The target is a type II toxin-antitoxin system Phd/YefM family antitoxin from Cyclobacteriaceae.

Target sequence: MKTITMTEFRKSMNRHLDYVSKDLGTIIVPRKSGQHAVVMISEEEYNSINETLHLMSTKANRERLDESIQQREEGATVPFKP

Starting binder: PSLQELLGPMNELGQQVIQLGSEDDRRQIRAYMAQVRRMTERGEDESLTAAHAFATIAFAVRVLKEVAAQ

Predicted complex (target, then binder):
Amino acid sequence: MKTITMTEFRKSMNRHLDYVSKDLGTIIVPRKSGQHAVVMISEEEYNSINETLHLMSTKANRERLDESIQQREEGATVPFKP
Amino acid sequence: PSLQELLGPMNELGQQVIQLGSEDDRRQIRAYMAQVRRMTERGEDESLTAAHAFATIAFAVRVLKEVAAQ
């Protein structure tokens, strides 16, 4: 992944878009105070991530035995406040 | 998804990369997860932190797909 400024993105837009579209890279562009950061990913990456997150949610809801054993409630992380 | 919704998946997928990935992939995922942790501890902007957590998940998914294709 890369975190770059808007100025850097503008300098080499095609190169950065090739990194996202061809190399399946992720770009983060921070915005000014009060604005959300922009994340750039390919549509292929977006679909793959959403599929994975959905499957993980379904497994958690069903309390899959293998996941339950590996995670064990004491091993499930609340490693810090959210 | 919110930062809170991303931390669980990030940790779970990160553990799988540590178990199944190459040495370089393990080093990289540890660095990415540590960065998200530091951003949270420092109270950095939540949207930016969530963007980093999401990007960490994207890296993990790509690694695990490559592993599964082997």

All structures and binding outcomes here come from computation, not from measurement.

Problem: What do the mutations L13→R/K65→R do to the starting binder?

Solution: They are predicted to diminish binding, so the start remains the running best. Binder L13, in helix 1, rests against target T52 and M56, while binder K65, in helix 3, only grazes target E44 and S48. The mutant cannot be placed reliably, but a charge may be a poor substitute for leucine's nonpolar contact.

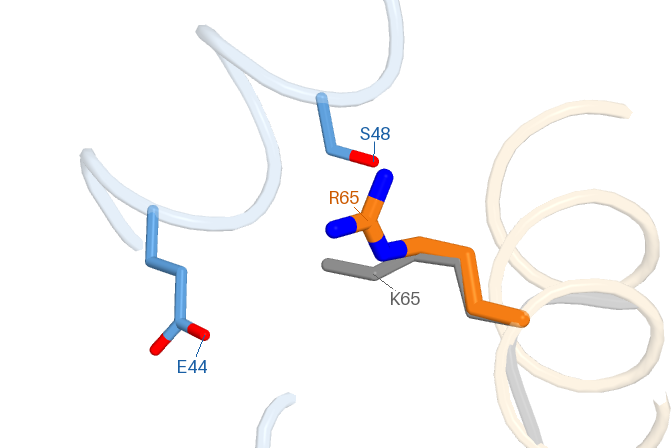
K65→R overlaid on the earlier pose near target E44 and S48, with the old side chain gray, the new one orange and target residues blue. The close-ups each come from a single predicted structure, whose polar contacts are dashed; some don't hold up in repeat predictions, and the text doesn't count them.

Problem: How does P9→V/L13→Y fare?

Solution: This pair is predicted to be very harmful and is dropped. Binder P9 lies against target L53 and M56, sharing that methionine with binder L13. No dependable pose emerges; reshaping both helix 1 residues may spoil their fit on the target helix.

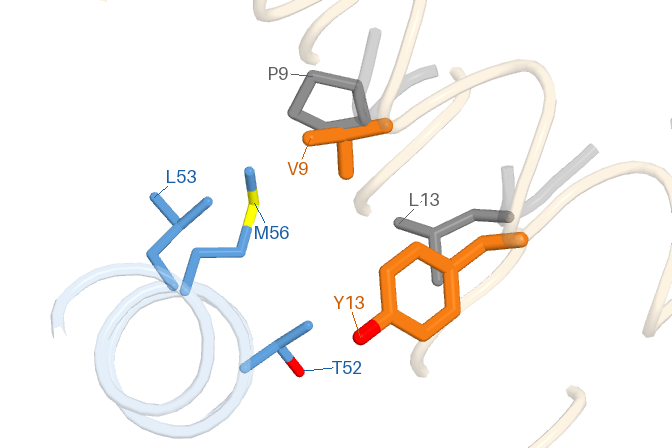
P9→V/L13→Y with target T52, L53 and M56.

Problem: What follows from N11→Q/A55→F?

Solution: Predicted binding diminishes sharply, and the start stays. Binder N11 in helix 1 merely brushes target T77 and P79, whereas binder A55 in helix 3 nestles against target M1, T26 and I28. The new arrangement is uncertain, but a phenyl ring plausibly needs more room than this site offers.

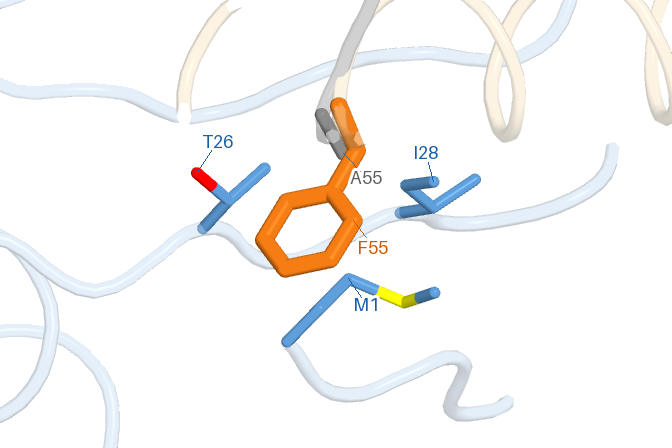
A55→F with target M1, T26 and I28.

Problem: What is the effect of F54→H/A58→E in helix 3?

Solution: It is predicted to diminish binding greatly and is set aside. Binder F54 covers target V39, I41 and I49, and binder A58 also meets that I49. Polar replacements probably suit this hydrophobic patch poorly, though there is no trustworthy pose to confirm it.

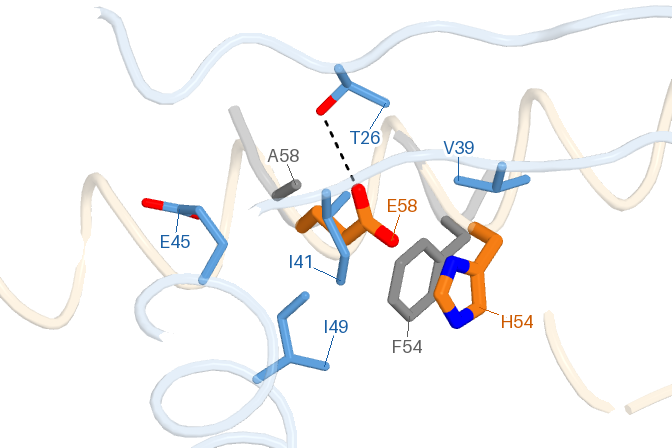
F54→H/A58→E with target T26, V39, I41, E45 and I49.

Problem: How does L48→T/A55→M compare with the running best?

Solution: The design is predicted to bind far more weakly and is discarded. Binder L48, in helix 3, originally contacts target P30 and A37. Threonine offers less nonpolar surface there, and methionine may crowd the site of binder A55. With the pose unresolved, neither can be singled out.

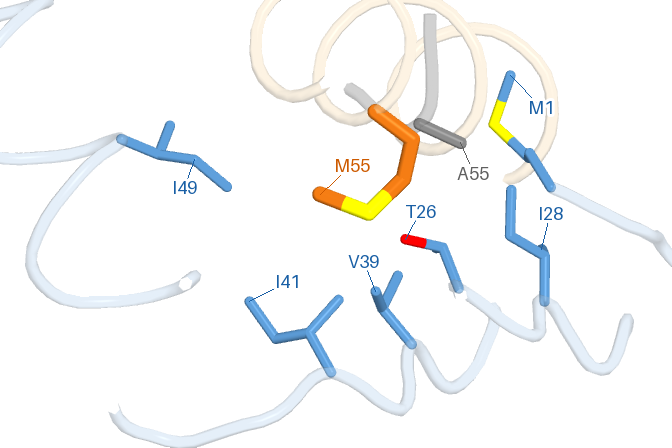
A55→M with target M1, T26, I28, V39, I41 and I49.

Problem: What about A55→V/K65→R?

Solution: These mutations are predicted to be very harmful, and neither is kept. No reliable complex is modelled. Arginine preserves the charge at a marginal contact, so suspicion falls on valine, whose branch may be too bulky beside target M1, T26 and I28. Still, K65→R has now appeared in two losing designs.

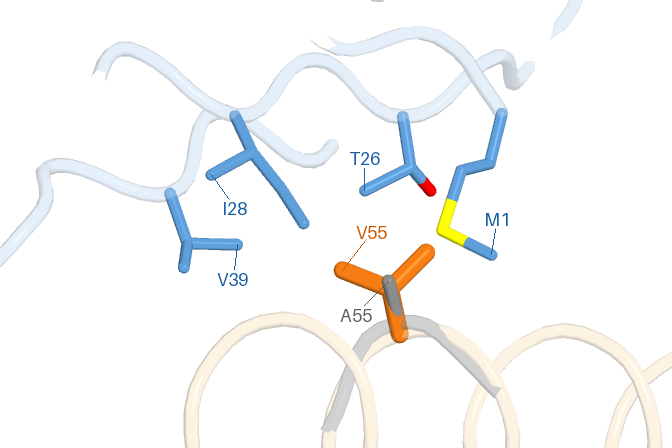
A55→V with target M1, T26, I28 and V39.

Problem: What happens with L13→S/A51→M?

Solution: A large loss of binding is predicted, leaving the start in place. Binder A51 in helix 3 sits against I28 on a target strand. Methionine could overfill that space, while serine could fall short of target T52 and M56. Both ideas are inferences, since the mutant's placement is unclear.

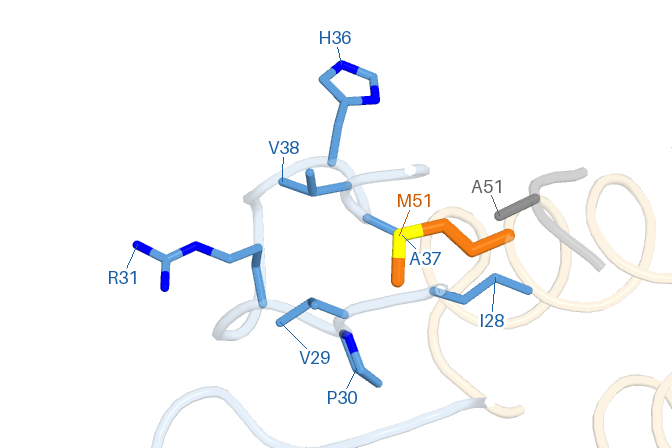
A51→M overlaid on the earlier pose, with target I28, P30, H36 and A37 among the residues drawn.

Problem: How does the binder respond to L13→K/V61→E?

Solution: Its predicted binding diminishes steeply, so the pair is dropped. Binder V61 in helix 3 contacts target S48 and T52, and binder L13 reaches the same threonine. No firm pose is available, but burying two new charges against this target helix would probably be costly.

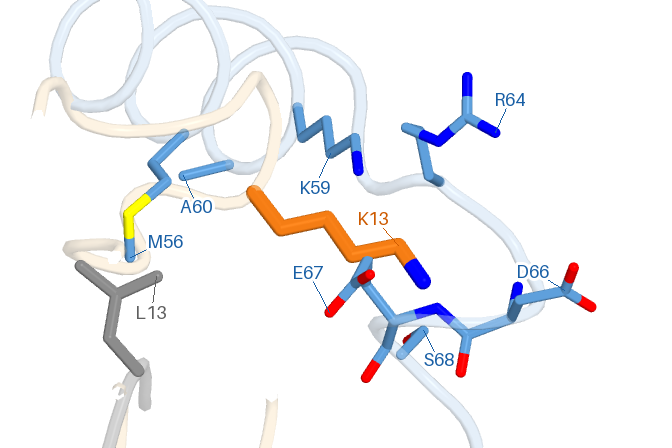
L13→K overlaid on the earlier pose, with target residues including M56, K59 and A60.

Problem: What does E12→I/A58→L do?

Solution: It is predicted to be harmful and is not adopted. Binder E12 in helix 1 leans on target M56, and binder A58 on target I49. Hydrophobic replacements seem chemically suitable for both partners, so shape may be the obstacle, although the mutant's contacts cannot be established.

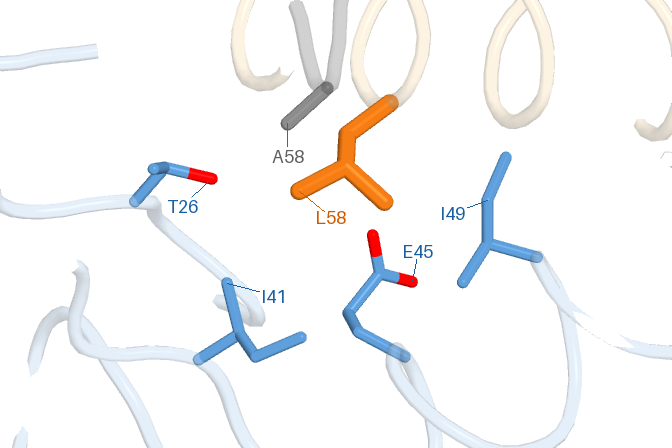
A58→L with target T26, I41, E45 and I49.

Problem: What results from Y32→S/R62→D?

Solution: The pair is predicted to diminish binding, and the start is retained. Binder Y32 in helix 2 lies against target M1 and hydrogen-bonds to its backbone; serine scarcely reaches it. Binder R62 in helix 3 hydrogen-bonds to the backbone of target L24 and forms a salt bridge with target E45. Aspartate gives up both and brings a like charge near that glutamate, and the binder shifts. Either mutation could be responsible.

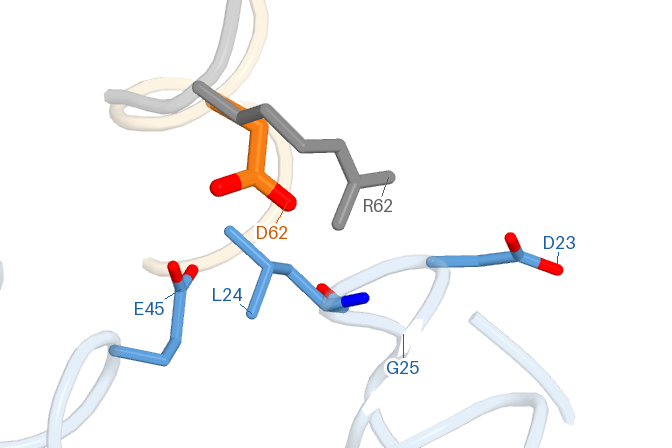
R62→D with target D23, L24, G25 and E45.

Problem: How does L7→I/R62→E turn out?

Solution: It is predicted to be harmless but no real gain, so the running best stays. Binder position 7 in helix 1 loses its contact with target P82, the new glutamate sits near target E45, and the pose moves. These contacts do not explain the level result, which suggests that the salt bridge is dispensable.

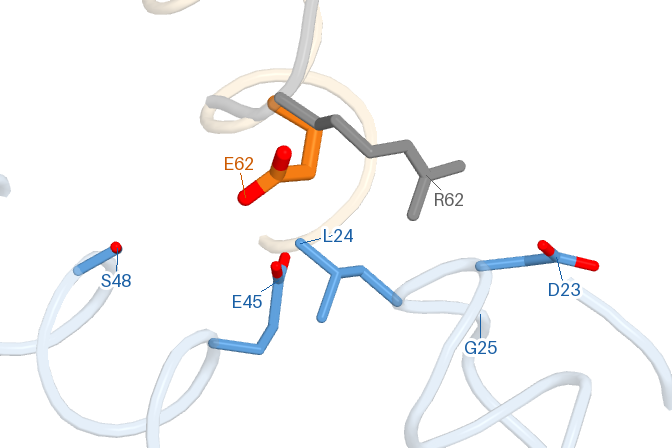
R62→E with target D23, L24, G25, E45 and S48.

Problem: What comes of L13→D/V61→L?

Solution: The combination is predicted to be very harmful and is left behind. Aspartate puts a charge where leucine met target T52 and M56, while the larger residue at binder position 61 may crowd target S48 and T52. Without a credible pose, both explanations remain tentative.

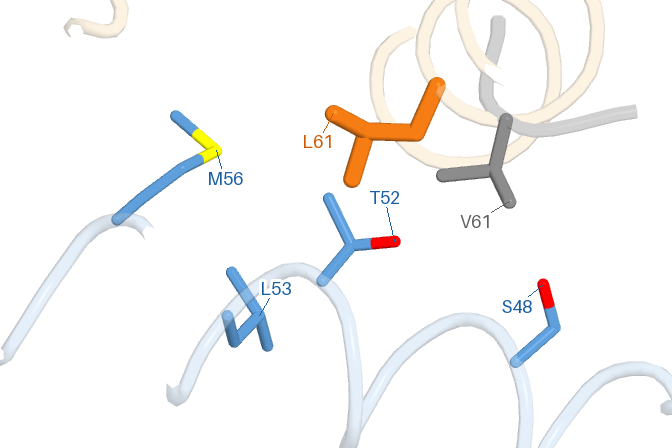
V61→L with target S48, T52, L53 and M56.

Problem: What is the effect of A55→G/R62→L?

Solution: It is predicted to boost binding greatly, and this design becomes the running best. Glycine only skims target M1 and T26 and loses alanine's contact with target I28. Leucine trades arginine's hydrogen bond and salt bridge for nonpolar contact with target L24. Less bulk at binder position 55 may let helix 3 settle more comfortably, consistent with the losses in designs carrying phenylalanine, methionine or valine there. The two leucines may also pair well, so the credit cannot be divided.

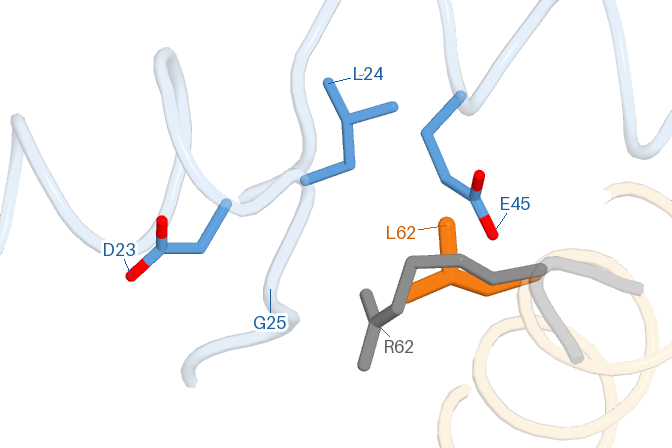
R62→L with target D23, L24, G25 and E45.

Problem: What does Q4→P/R38→E do to this new running best?

Solution: The mutations are predicted to be harmless, with about the same outcome, and are not carried forward. Binder positions 4 in helix 1 and 38 in helix 2 make no consistent target contact before or after, which probably explains why.

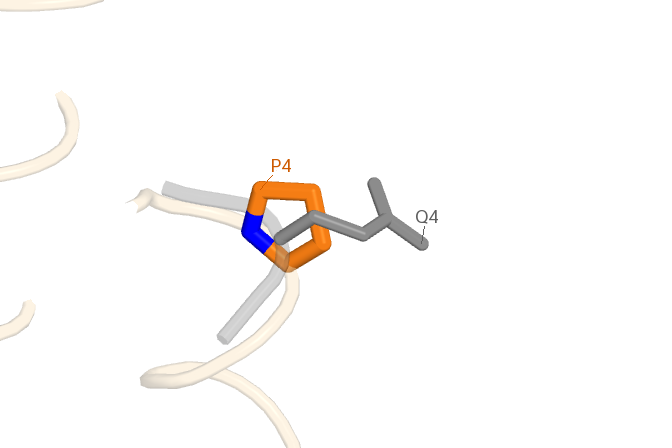
Q4→P, with no target residue close enough to draw.

Problem: How does A58→I/L62→P fare?

Solution: Predicted binding diminishes severely, and the pair is rejected. In the running best, binder A58 touches target E45 and I49, and binder L62 touches target L24. The mutant has no convincing pose. Isoleucine may be too large, as leucine may have been at that position, and proline, lacking a backbone NH, may distort helix 3.

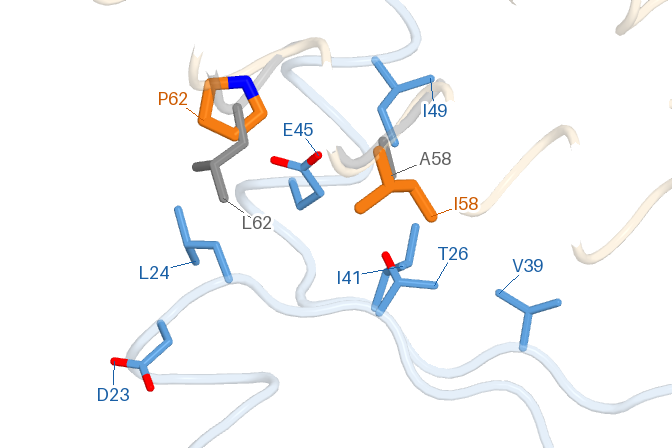
A58→I/L62→P overlaid on the earlier pose, with target residues including L24, E45 and I49.

Problem: What happens with P1→M/F54→Y?

Solution: This pair is predicted to be helpful, and both mutations join the running best. At the binder's N-terminus, proline has no lasting target contact, while methionine lightly touches target L53. Tyrosine keeps phenylalanine's contacts with target V39, I41 and I49, presumably because it retains the six-membered ring that histidine lacks. Such small contact changes do not reveal which mutation brings the gain.

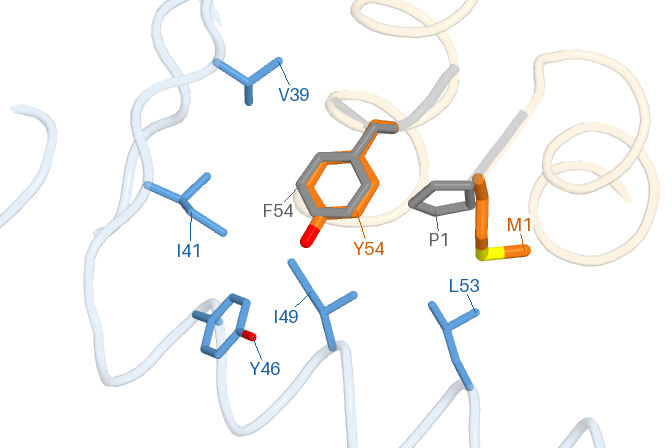
P1→M/F54→Y with target V39, I41, Y46, I49 and L53.

Problem: What follows from P9→W/L13→M?

Solution: The pair is predicted to diminish binding greatly and is not kept. Tryptophan retains proline's contacts with target L53 and M56 and adds target I49, while methionine holds target T52 but loses target M56. Elsewhere, binder L62 gains target E45, but binder E12 leaves target M56 and binder Y54 leaves target V39 and I41. Added bulk in helix 1 may disturb packing across the interface.

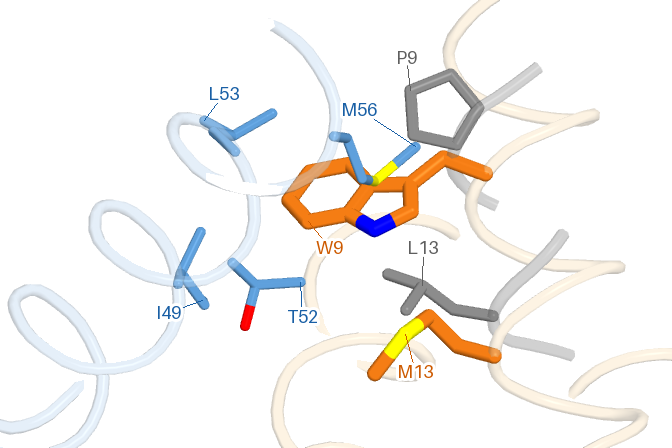
P9→W/L13→M with target I49, T52, L53 and M56.

Problem: What does L13→Q/S47→T do?

Solution: It is predicted to be very harmful, so the running best stands. Glutamine keeps contact with target M56 but loses target T52. Binder S47 in helix 3 hydrogen-bonds to the backbone of target A37; threonine instead bonds to the backbone of target Q35 and rests against target H36. The binder moves, and its K65 loses a hydrogen bond to target S48. Either mutation may have pulled the helices out of alignment.

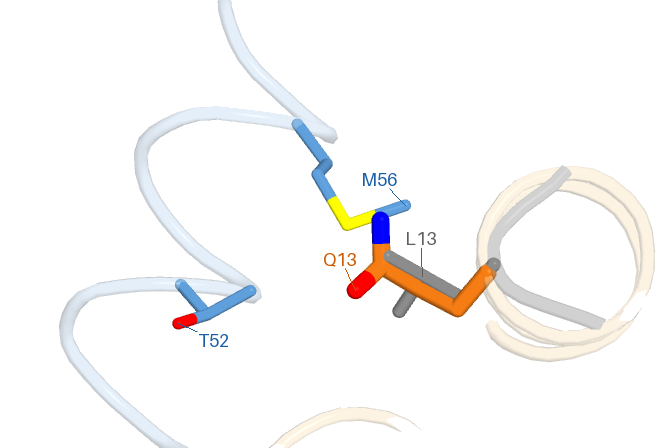
L13→Q with target T52 and M56, the old binder overlaid on the new pose.

The best design overall carries P1→M/F54→Y/A55→G/R62→L. It is predicted to bind far better than the start, and its interface is modelled with confidence.

Final binder: MSLQELLGPMNELGQQVIQLGSEDDRRQIRAYMAQVRRMTERGEDESLTAAHAYGTIAFAVLVLKEVAAQ

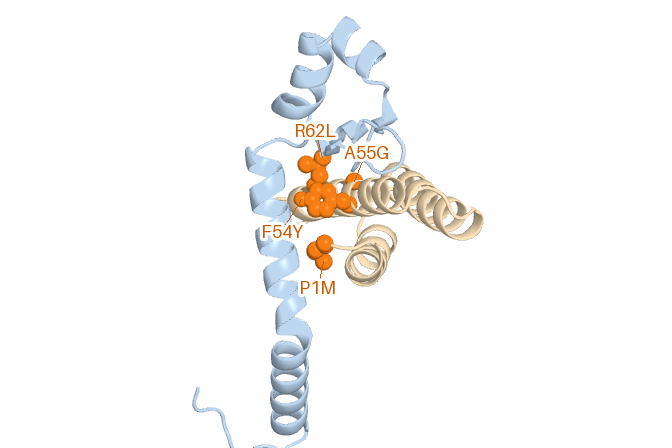
The whole final complex, with the target pale blue, the binder pale orange and side chains that differ from the start as orange spheres.

The predictions favor a closely fitting, largely nonpolar face on binder helix 3. It has an aromatic Y54 over target V39, I41 and I49, small alanines at 51 and 58 against target I28 and I49, leucine at 48 on target P30, and valine at 61 against target S48, I49 and T52. Glycine at 55 and leucine at 62 are favored as a pair, as are methionine at 1 and tyrosine at 54. In binder helix 1, P9, E12 and L13 together cover target T52, L53 and M56.

Polar contacts complete the modelled interface. Binder Y32 and S47 hydrogen-bond to the target backbone at M1 and A37, binder H52 bonds to target T3, and binder K65 pairs with target E44 and S48.

The predictions argue against extra bulk at binder positions 9, 51, 55 and 58, charges at 13, 58 and 61, and proline at 62. Every design that replaces binder L13 is predicted to bind more weakly. Because all mutations come in pairs, these preferences for individual positions remain inferences.